# Fitting a minibinder to a lasso peptide B2 protein

A phenylalanine on one of the target's helices offers its ring to a binder, beside a mostly nonpolar stretch of β-strands. The target is the lasso peptide biosynthesis B2 protein from Sphingomicrobium, or possibly one domain of it, and the binder has 74 residues. Every structure and effect below comes from prediction, and none from measurement.

Target: MRRPPFSVYLEACMALAMARMALLARPSKTHFSASVGGAPASEEQVALIHRTLTAASRRLPFRTLCYEQALAARTMLARRRLSSRLHFGTGKTDGDLTAHVWLTSGERIVVGADEAARHIELARSPEPEA

Starting binder: GEEEEFLESLAEGMAKVIVSLIPDEKEQERQAKKLAKKFIKEIPPLGDSPKEQKKVIKKFVKAVRKVAKKKKEQ

The two are predicted to dock like this:
């Protein structure tokens, strides 16, 4: 497993903590529907952000929700002026429908890729204006 | 505004999937309530109070009833 640069790792930890705090500070009427404008992230930027958030989430003293990881990824992308969209879907596990959230930049899935492949998309955040 | 339009879009998408998969109307509504609760759990701001949670559940059930009614009219 390749370690992310320390500064990016700290950024990811802070983004996850801020996502947790934003959820605790409720309510936010735009958090789950908002898109971020910008250029689509490159394959390398996606890999870095995904790898870094994975590493950071394992080291934090609290469990992170799929939604929190998506919000953290959105923050890291936004700081780099890179686009993102939230996606919401359902799938089947043990006879029951499940709920999942994932985040894209352009056509690339940044977080939640494994679950996205097993889910039918129900909604996505709107395309950001230029 | 945007939050209400998003919630309606999500509920409509869910309703189409549920009605296509489940023939029994009572089971459709039961699954709609269960899925609404799962989204509330996965997306806390979606239902950050009992009042908002009830609103989300009602929208999901209402969407299922609407889609099921349209299917019967065809």

All changes are in the binder. Each variant is built on and compared with the running best, initially the starting design.

## Variant 1

Q: Binder Leu35 rests on target Leu97 and Ala99, Pro45 on target Leu23, Phe32 and Tyr67, and Asp48 on target Arg26. Does p.Leu35Trp/p.Pro45Ala/p.Asp48Phe reduce predicted affinity?

A: Yes, sharply, and no reliable complex emerges. Tryptophan may crowd the strands, or alanine may lose proline's packing and rigidity.

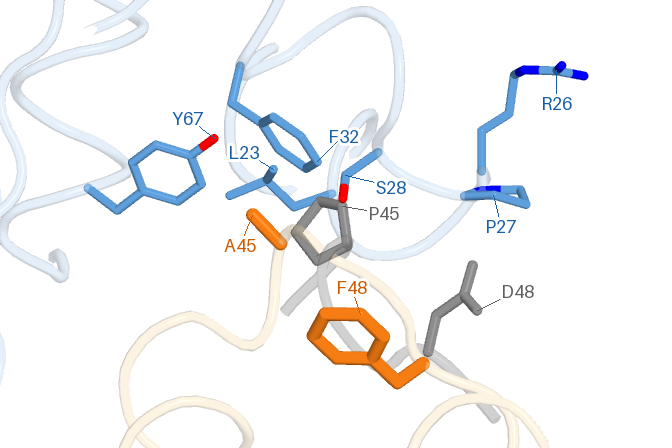
Changes p.Pro45Ala/p.Asp48Phe near target Leu23, Arg26, Phe32 and Tyr67, with old side chains gray, new ones orange and target residues blue. Here and below, any dashes link polar atoms that lie close in one sampled model; the text follows the consensus of the predictions, so the two can differ.

## Variant 2

Q: Binder Lys38 hydrogen-bonds to target Leu97's backbone, Phe39 contacts target Ala99 and Leu122, and Leu46 meets target Phe32. Could p.Lys38Arg/p.Phe39Ile/p.Leu46Met weaken the interaction?

A: Yes, it likely weakens it greatly. The binder's placement becomes uncertain. Isoleucine may be a poor substitute for a flat ring, though the changes cannot be separated.

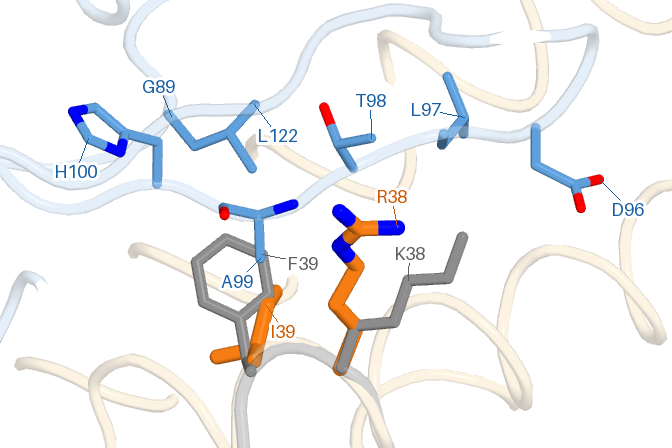
Changes p.Lys38Arg/p.Phe39Ile, overlaid on the earlier pose, near target Leu97, Ala99 and Leu122.

## Variant 3

Q: Binder Leu21 grazes target Leu97, Ile43 contacts target Phe32, Tyr67, Phe88 and Val101, and Glu73 has no steady partner. Is the p.Leu21Trp/p.Ile43Val/p.Glu73Ala variant a stronger binder?

A: Yes, it is predicted to be stronger, and it becomes the running best. Trp21 spreads across target Gly91, Lys92, Leu97 and Ile120, plausibly covering surface that leucine could not reach. Val43 keeps target Tyr67 and Phe88, binder Phe39 gains Phe88 too, and Ala73 stays uninvolved.

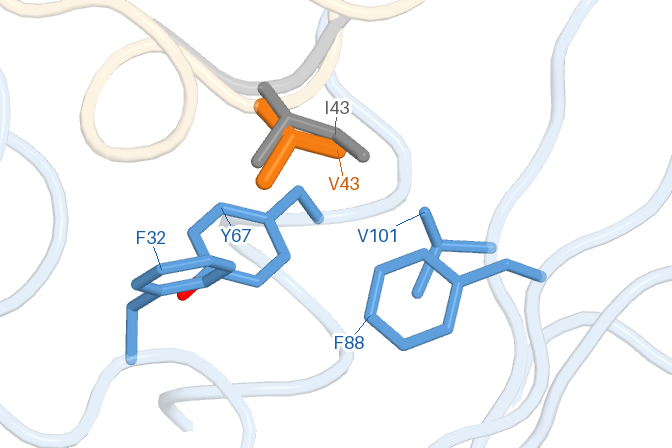
Change p.Ile43Val among target Phe32, Tyr67, Phe88 and Val101.

## Variant 4

Q: Binder Phe39 lies on target Phe88, Gly89, Ala99 and Leu122, Val43 on target Tyr67 and Phe88, and Leu46 on target Phe32. Does p.Phe39Tyr/p.Val43Ile/p.Leu46Ile leave affinity intact?

A: No, predicted affinity drops steeply. Tyr39 hydrogen-bonds to target Gly89's backbone and Ile43 adds target Ala99 and His100, but Ile46 loses Phe32. The hydrogen bond may not repay burying a hydroxyl and giving up that packing.

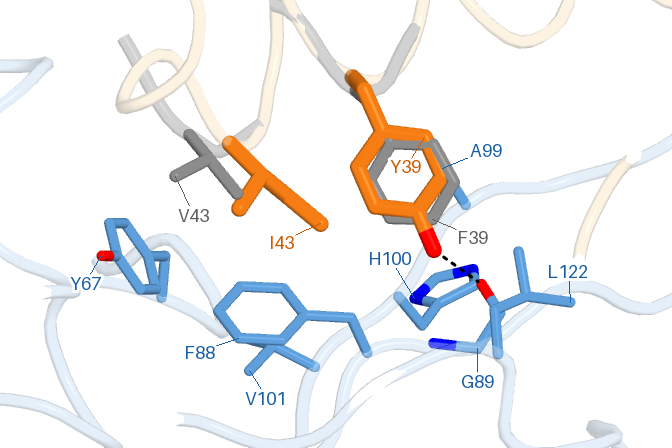
Changes p.Phe39Tyr/p.Val43Ile near target Tyr67, Phe88, Gly89 and Ala99.

## Variant 5

Q: Binder Glu42 touches target Cys66, Pro45 touches target Leu23, Phe32 and Tyr67, and Leu46 shares Phe32. Does p.Glu42Gly/p.Pro45Leu/p.Leu46Phe reduce affinity?

A: Yes, the prediction is lower. Gly42 only brushes target Tyr67, Leu45 retains just Phe32, and Phe46 finds no steady partner. The binder's loop probably fits less closely despite its larger side chains.

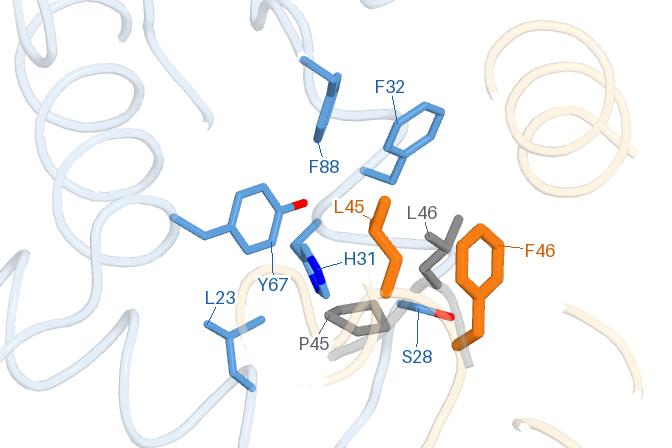
Changes p.Pro45Leu/p.Leu46Phe near target Leu23, Phe32 and Tyr67.

## Variant 6

Q: Binder Met14 skims target Leu122, Gln31 hydrogen-bonds to target Asp96 and Leu97's backbone, and Glu42 meets target Cys66. Could p.Met14Phe/p.Gln31Glu/p.Glu42Gln weaken the interaction?

A: Yes, a large loss is expected, with no dependable binding arrangement. One possible cause is repulsion between the new Glu31 and target Asp96.

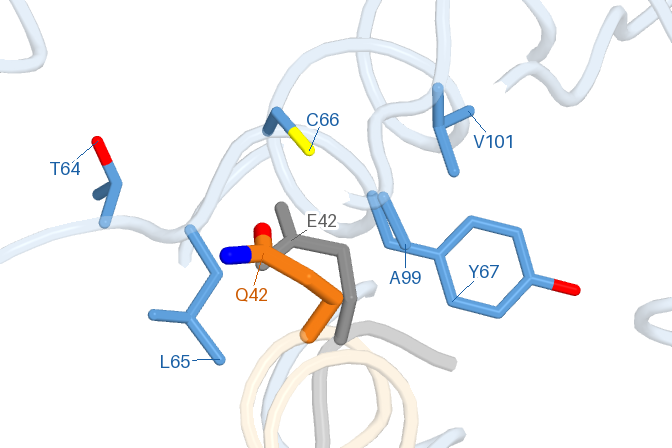
Change p.Glu42Gln near target Leu65, Cys66 and Tyr67.

## Variant 7

Q: Binder Leu10 contacts target Leu122 and Ala123, Leu35 contacts target Thr90, Leu97 and Ala99, and Asp48 grazes target Pro27 and Ser28. Is the p.Leu10Phe/p.Leu35Arg/p.Asp48Leu variant a stronger binder?

A: No, it is predicted to be much weaker, and its position on the target is unresolved. Arg35 may force charge into a nonpolar patch, or Phe10 may be too bulky.

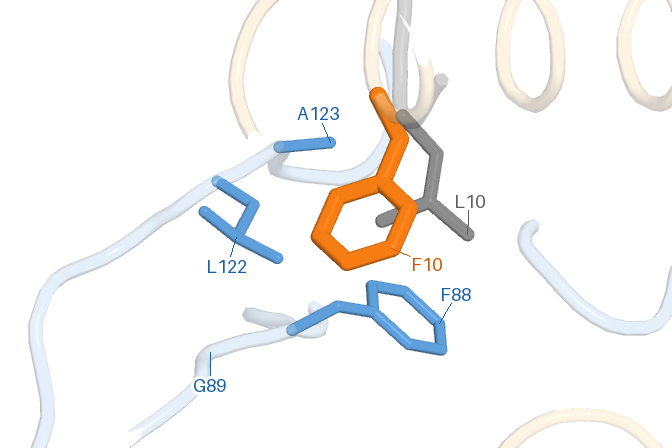
Change p.Leu10Phe, overlaid on the earlier pose, near target Phe88, Leu122 and Ala123.

## Variant 8

Q: Binder Gln31 hydrogen-bonds to target Asp96 and Leu97, Glu42 touches target Cys66, and Val43 touches target Tyr67 and Phe88. Does p.Gln31Asn/p.Glu42Gln/p.Val43Leu leave affinity intact?

A: No, computed affinity falls a long way. Asn31 rests on Leu97 without those hydrogen bonds, probably being too short. Gln42 makes only glancing contacts. Leu43 adds target Phe32 and Val101, so reaching more residues is not enough.

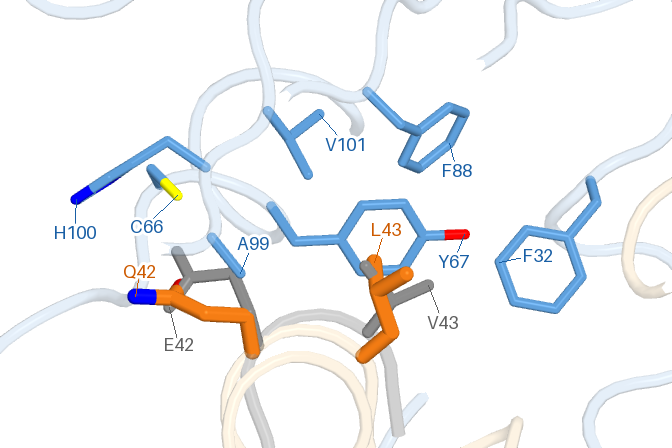
Changes p.Glu42Gln/p.Val43Leu near target Phe32, Cys66, Tyr67 and Phe88.

## Variant 9

Q: Binder Glu2 has no steady partner, Glu42 meets target Cys66, and Asp48 skims target Pro27 and Ser28. Does p.Glu2Lys/p.Glu42Ile/p.Asp48Gln reduce affinity?

A: No, it raises predicted affinity, giving a new running best. Lys2 forms a salt bridge with target Glu129, Ile42 packs against target Cys66, Ala99 and His100, and Gln48 and binder Pro45 settle on target Pro27. Charge pairing and added nonpolar packing could both contribute.

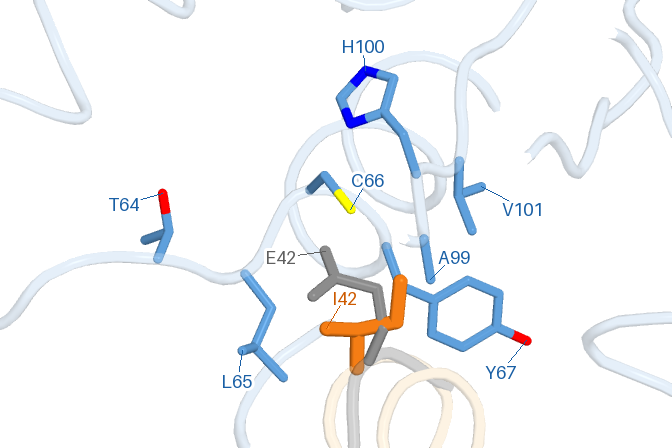
Change p.Glu42Ile near target Cys66, Ala99 and His100.

## Variant 10

Q: Binder Trp21 covers target Gly91, Lys92, Leu97 and Ile120, while Leu35 contacts target Thr90, Leu97 and Ala99. Could p.Trp21Leu/p.Leu35Arg weaken the interaction?

A: Yes, it likely weakens it severely. Leu21 loses steady contact, Arg35 keeps only Leu97, and binder Ile18 and Gln31 lose their holds. Together, the changes seem to loosen the grip around target Leu97.

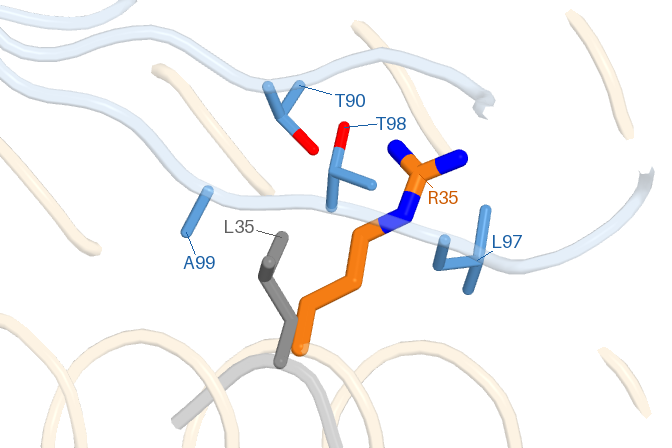
Change p.Leu35Arg near target Thr90, Leu97 and Ala99.

## Variant 11

Q: Binder Lys2 pairs with target Glu129, and Leu46 leans on target Phe32. Is the p.Lys2Leu/p.Leu46Gln variant a stronger binder?

A: No, it is modelled as far weaker. The salt bridge disappears, and Gln46 touches target Ser28 instead of Phe32. Binder Ile42 also loses target Cys66, suggesting that a polar residue at 46 unsettles nearby packing.

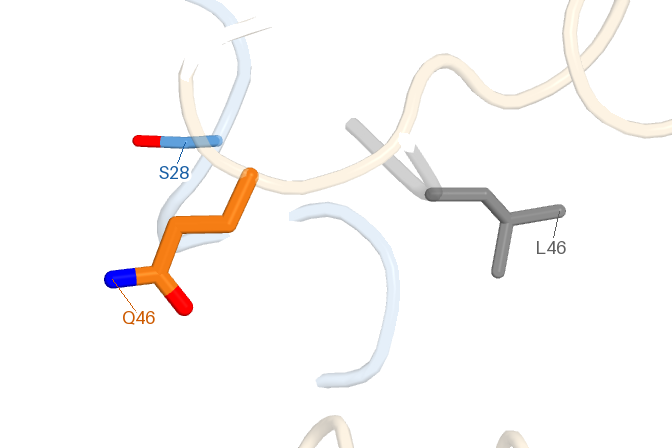
Change p.Leu46Gln near target Ser28, with the old binder overlaid on the new pose.

## Variant 12

Q: Binder Phe6 nestles among target Phe32, Ser33, Phe88, Ala123 and Arg124, Ile18 touches target Leu97, and Leu46 touches target Phe32. Does p.Phe6Leu/p.Ile18Gln/p.Leu46Arg leave affinity intact?

A: No, predicted affinity plunges, and no trustworthy complex forms. Each change shrinks a nonpolar contact residue or makes it polar, so any could be responsible.

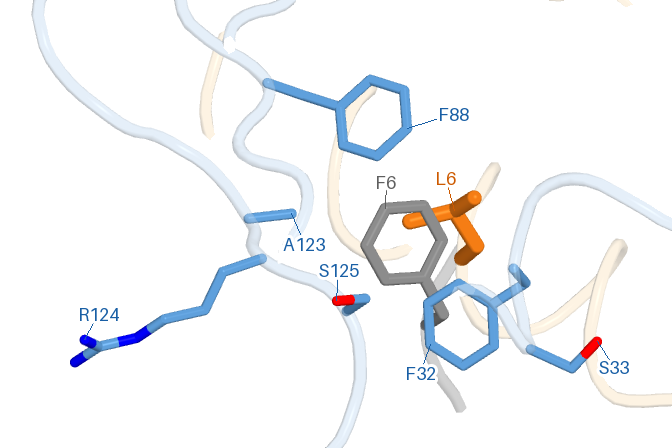
Change p.Phe6Leu among target Phe32, Ser33, Phe88, Ala123 and Arg124.

## Variant 13

Q: Binder Gly1 makes no steady contact, and Leu46 rests on target Phe32. Does p.Gly1Ser/p.Leu46Met reduce affinity?

A: No, predicted affinity rises, and this becomes the running best. Met46 reaches both target Phe32 and Phe88, and binder Leu7 gains Phe32. Ser1 has no steady partner, so flexible methionine is the likelier contributor. Its appearance in variant 2 suggests that its value depends on the accompanying residues.

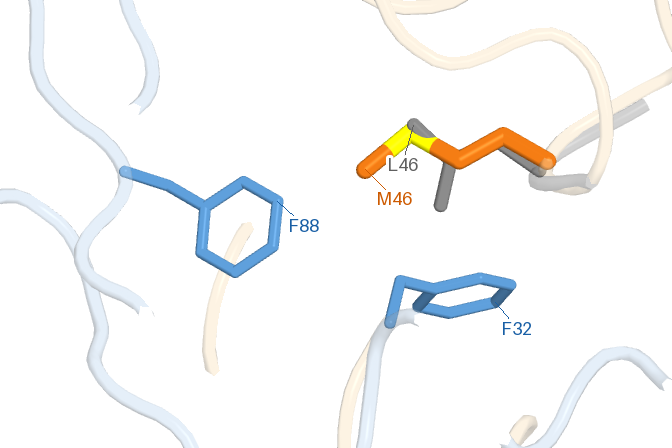
Change p.Leu46Met beside target Phe32 and Phe88.

## Variant 14

Q: Binder Leu35 contacts target Thr90, Leu97 and Ala99, and Phe39 contacts target Phe88, Ala99 and Leu122. Could p.Leu35Gln/p.Phe39Tyr weaken the interaction?

A: Yes, a major weakening is expected. Gln35 and Tyr39 hydrogen-bond to the target backbone at Leu97 and Gly89, respectively. However, Gln35 loses Thr90 and Ala99, and Tyr39 loses Leu122. Nonpolar packing appears to be worth more here than these bonds.

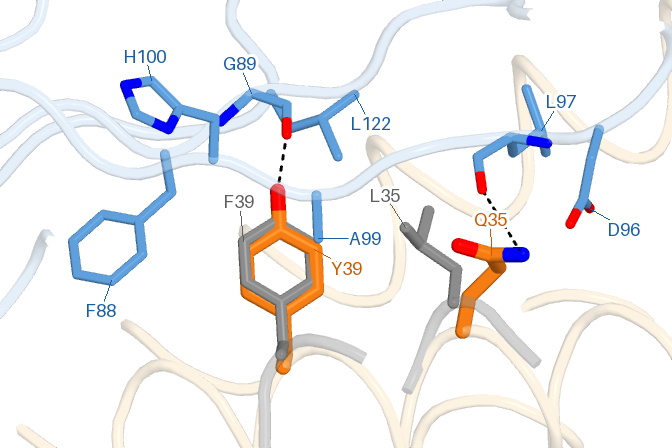
Changes p.Leu35Gln/p.Phe39Tyr near target Phe88, Gly89, Leu97 and Leu122.

## Variant 15

Q: Binder Lys38 hydrogen-bonds to target Leu97's backbone, Gln48 touches target Pro27, and Glu52 has no steady partner. Is the p.Lys38Phe/p.Gln48Ile/p.Glu52Tyr variant a stronger binder?

A: No, it is predicted to be weaker. Phe38 lies on target Thr98 and Ala99, Ile48 on target Pro27 and Ser28, and Tyr52 brushes target Phe32. These contacts may not make up for lysine's lost hydrogen bond.

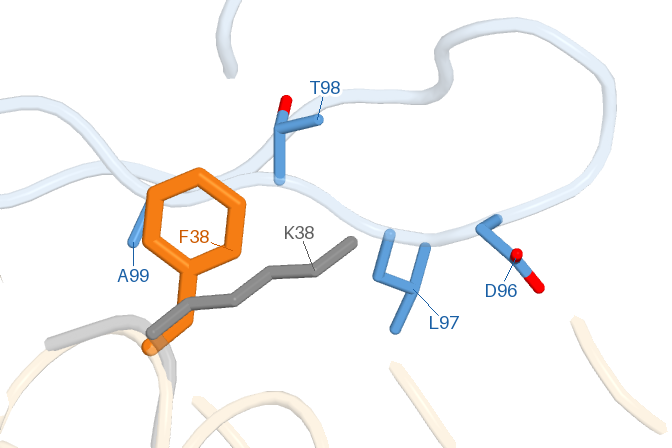
Change p.Lys38Phe near target Asp96, Leu97, Thr98 and Ala99.

## Variant 16

Q: Binder Glu3 touches target Phe32, and Ile42 contacts target Cys66, Ala99 and His100. Does p.Glu3Val/p.Ile42Val leave affinity intact?

A: Yes, predicted affinity is about the same, and the running best stays. Val3 touches target Lys29 and Phe32, while Val42 only skims its neighbours. The differences may be minor or may cancel out.

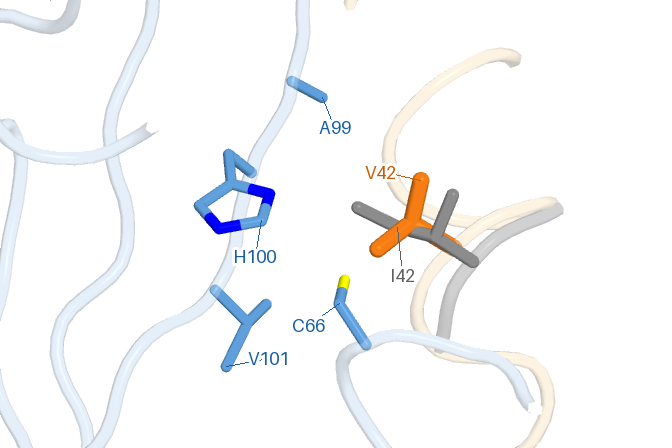
Change p.Ile42Val near target Cys66, Ala99, His100 and Val101.

## What this target wants

Variant 13 is the overall best, carrying the changes from variants 3 and 9 as well as its own. Its modelled interface is confident, and it is predicted to bind far better than the start.

Final binder: SKEEEFLESLAEGMAKVIVSWIPDEKEQERQAKKLAKKFIKIVPPMGQSPKEQKKVIKKFVKAVRKVAKKKKAQ

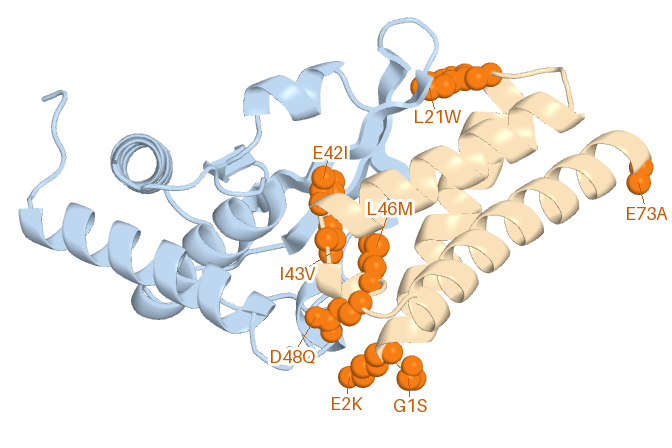
The final complex, with the target pale blue, the binder pale orange and side chains that differ from the start as orange spheres.

Because changes came in groups, preferences at single positions are inferences. Around target Phe32, Tyr67 and Phe88, the predictions favor close nonpolar packing: binder Phe6's ring, compact Val43, rigid Pro45 and flexible Met46. Binder Ile42 covers target Cys66 and Ala99, where valine also seems tolerated.

Along the target's strands, they favor broad Trp21 and nonpolar Leu10, Ile18, Leu35 and Phe39 from the binder. Polar partners fit at the edge, where binder Gln31 and Lys34 engage target Asp96, and Gln31 and Lys38 bond to target Leu97's backbone. Binder Lys2's salt bridge is less certain, as it is not among the final contacts.

The predictions argue against polar or charged side chains at binder positions 35 and 46, tyrosine at 39, a shorter or acidic residue at 31, and replacing Pro45. Extra bulk or a new hydrogen bond is a poor trade when it costs existing packing.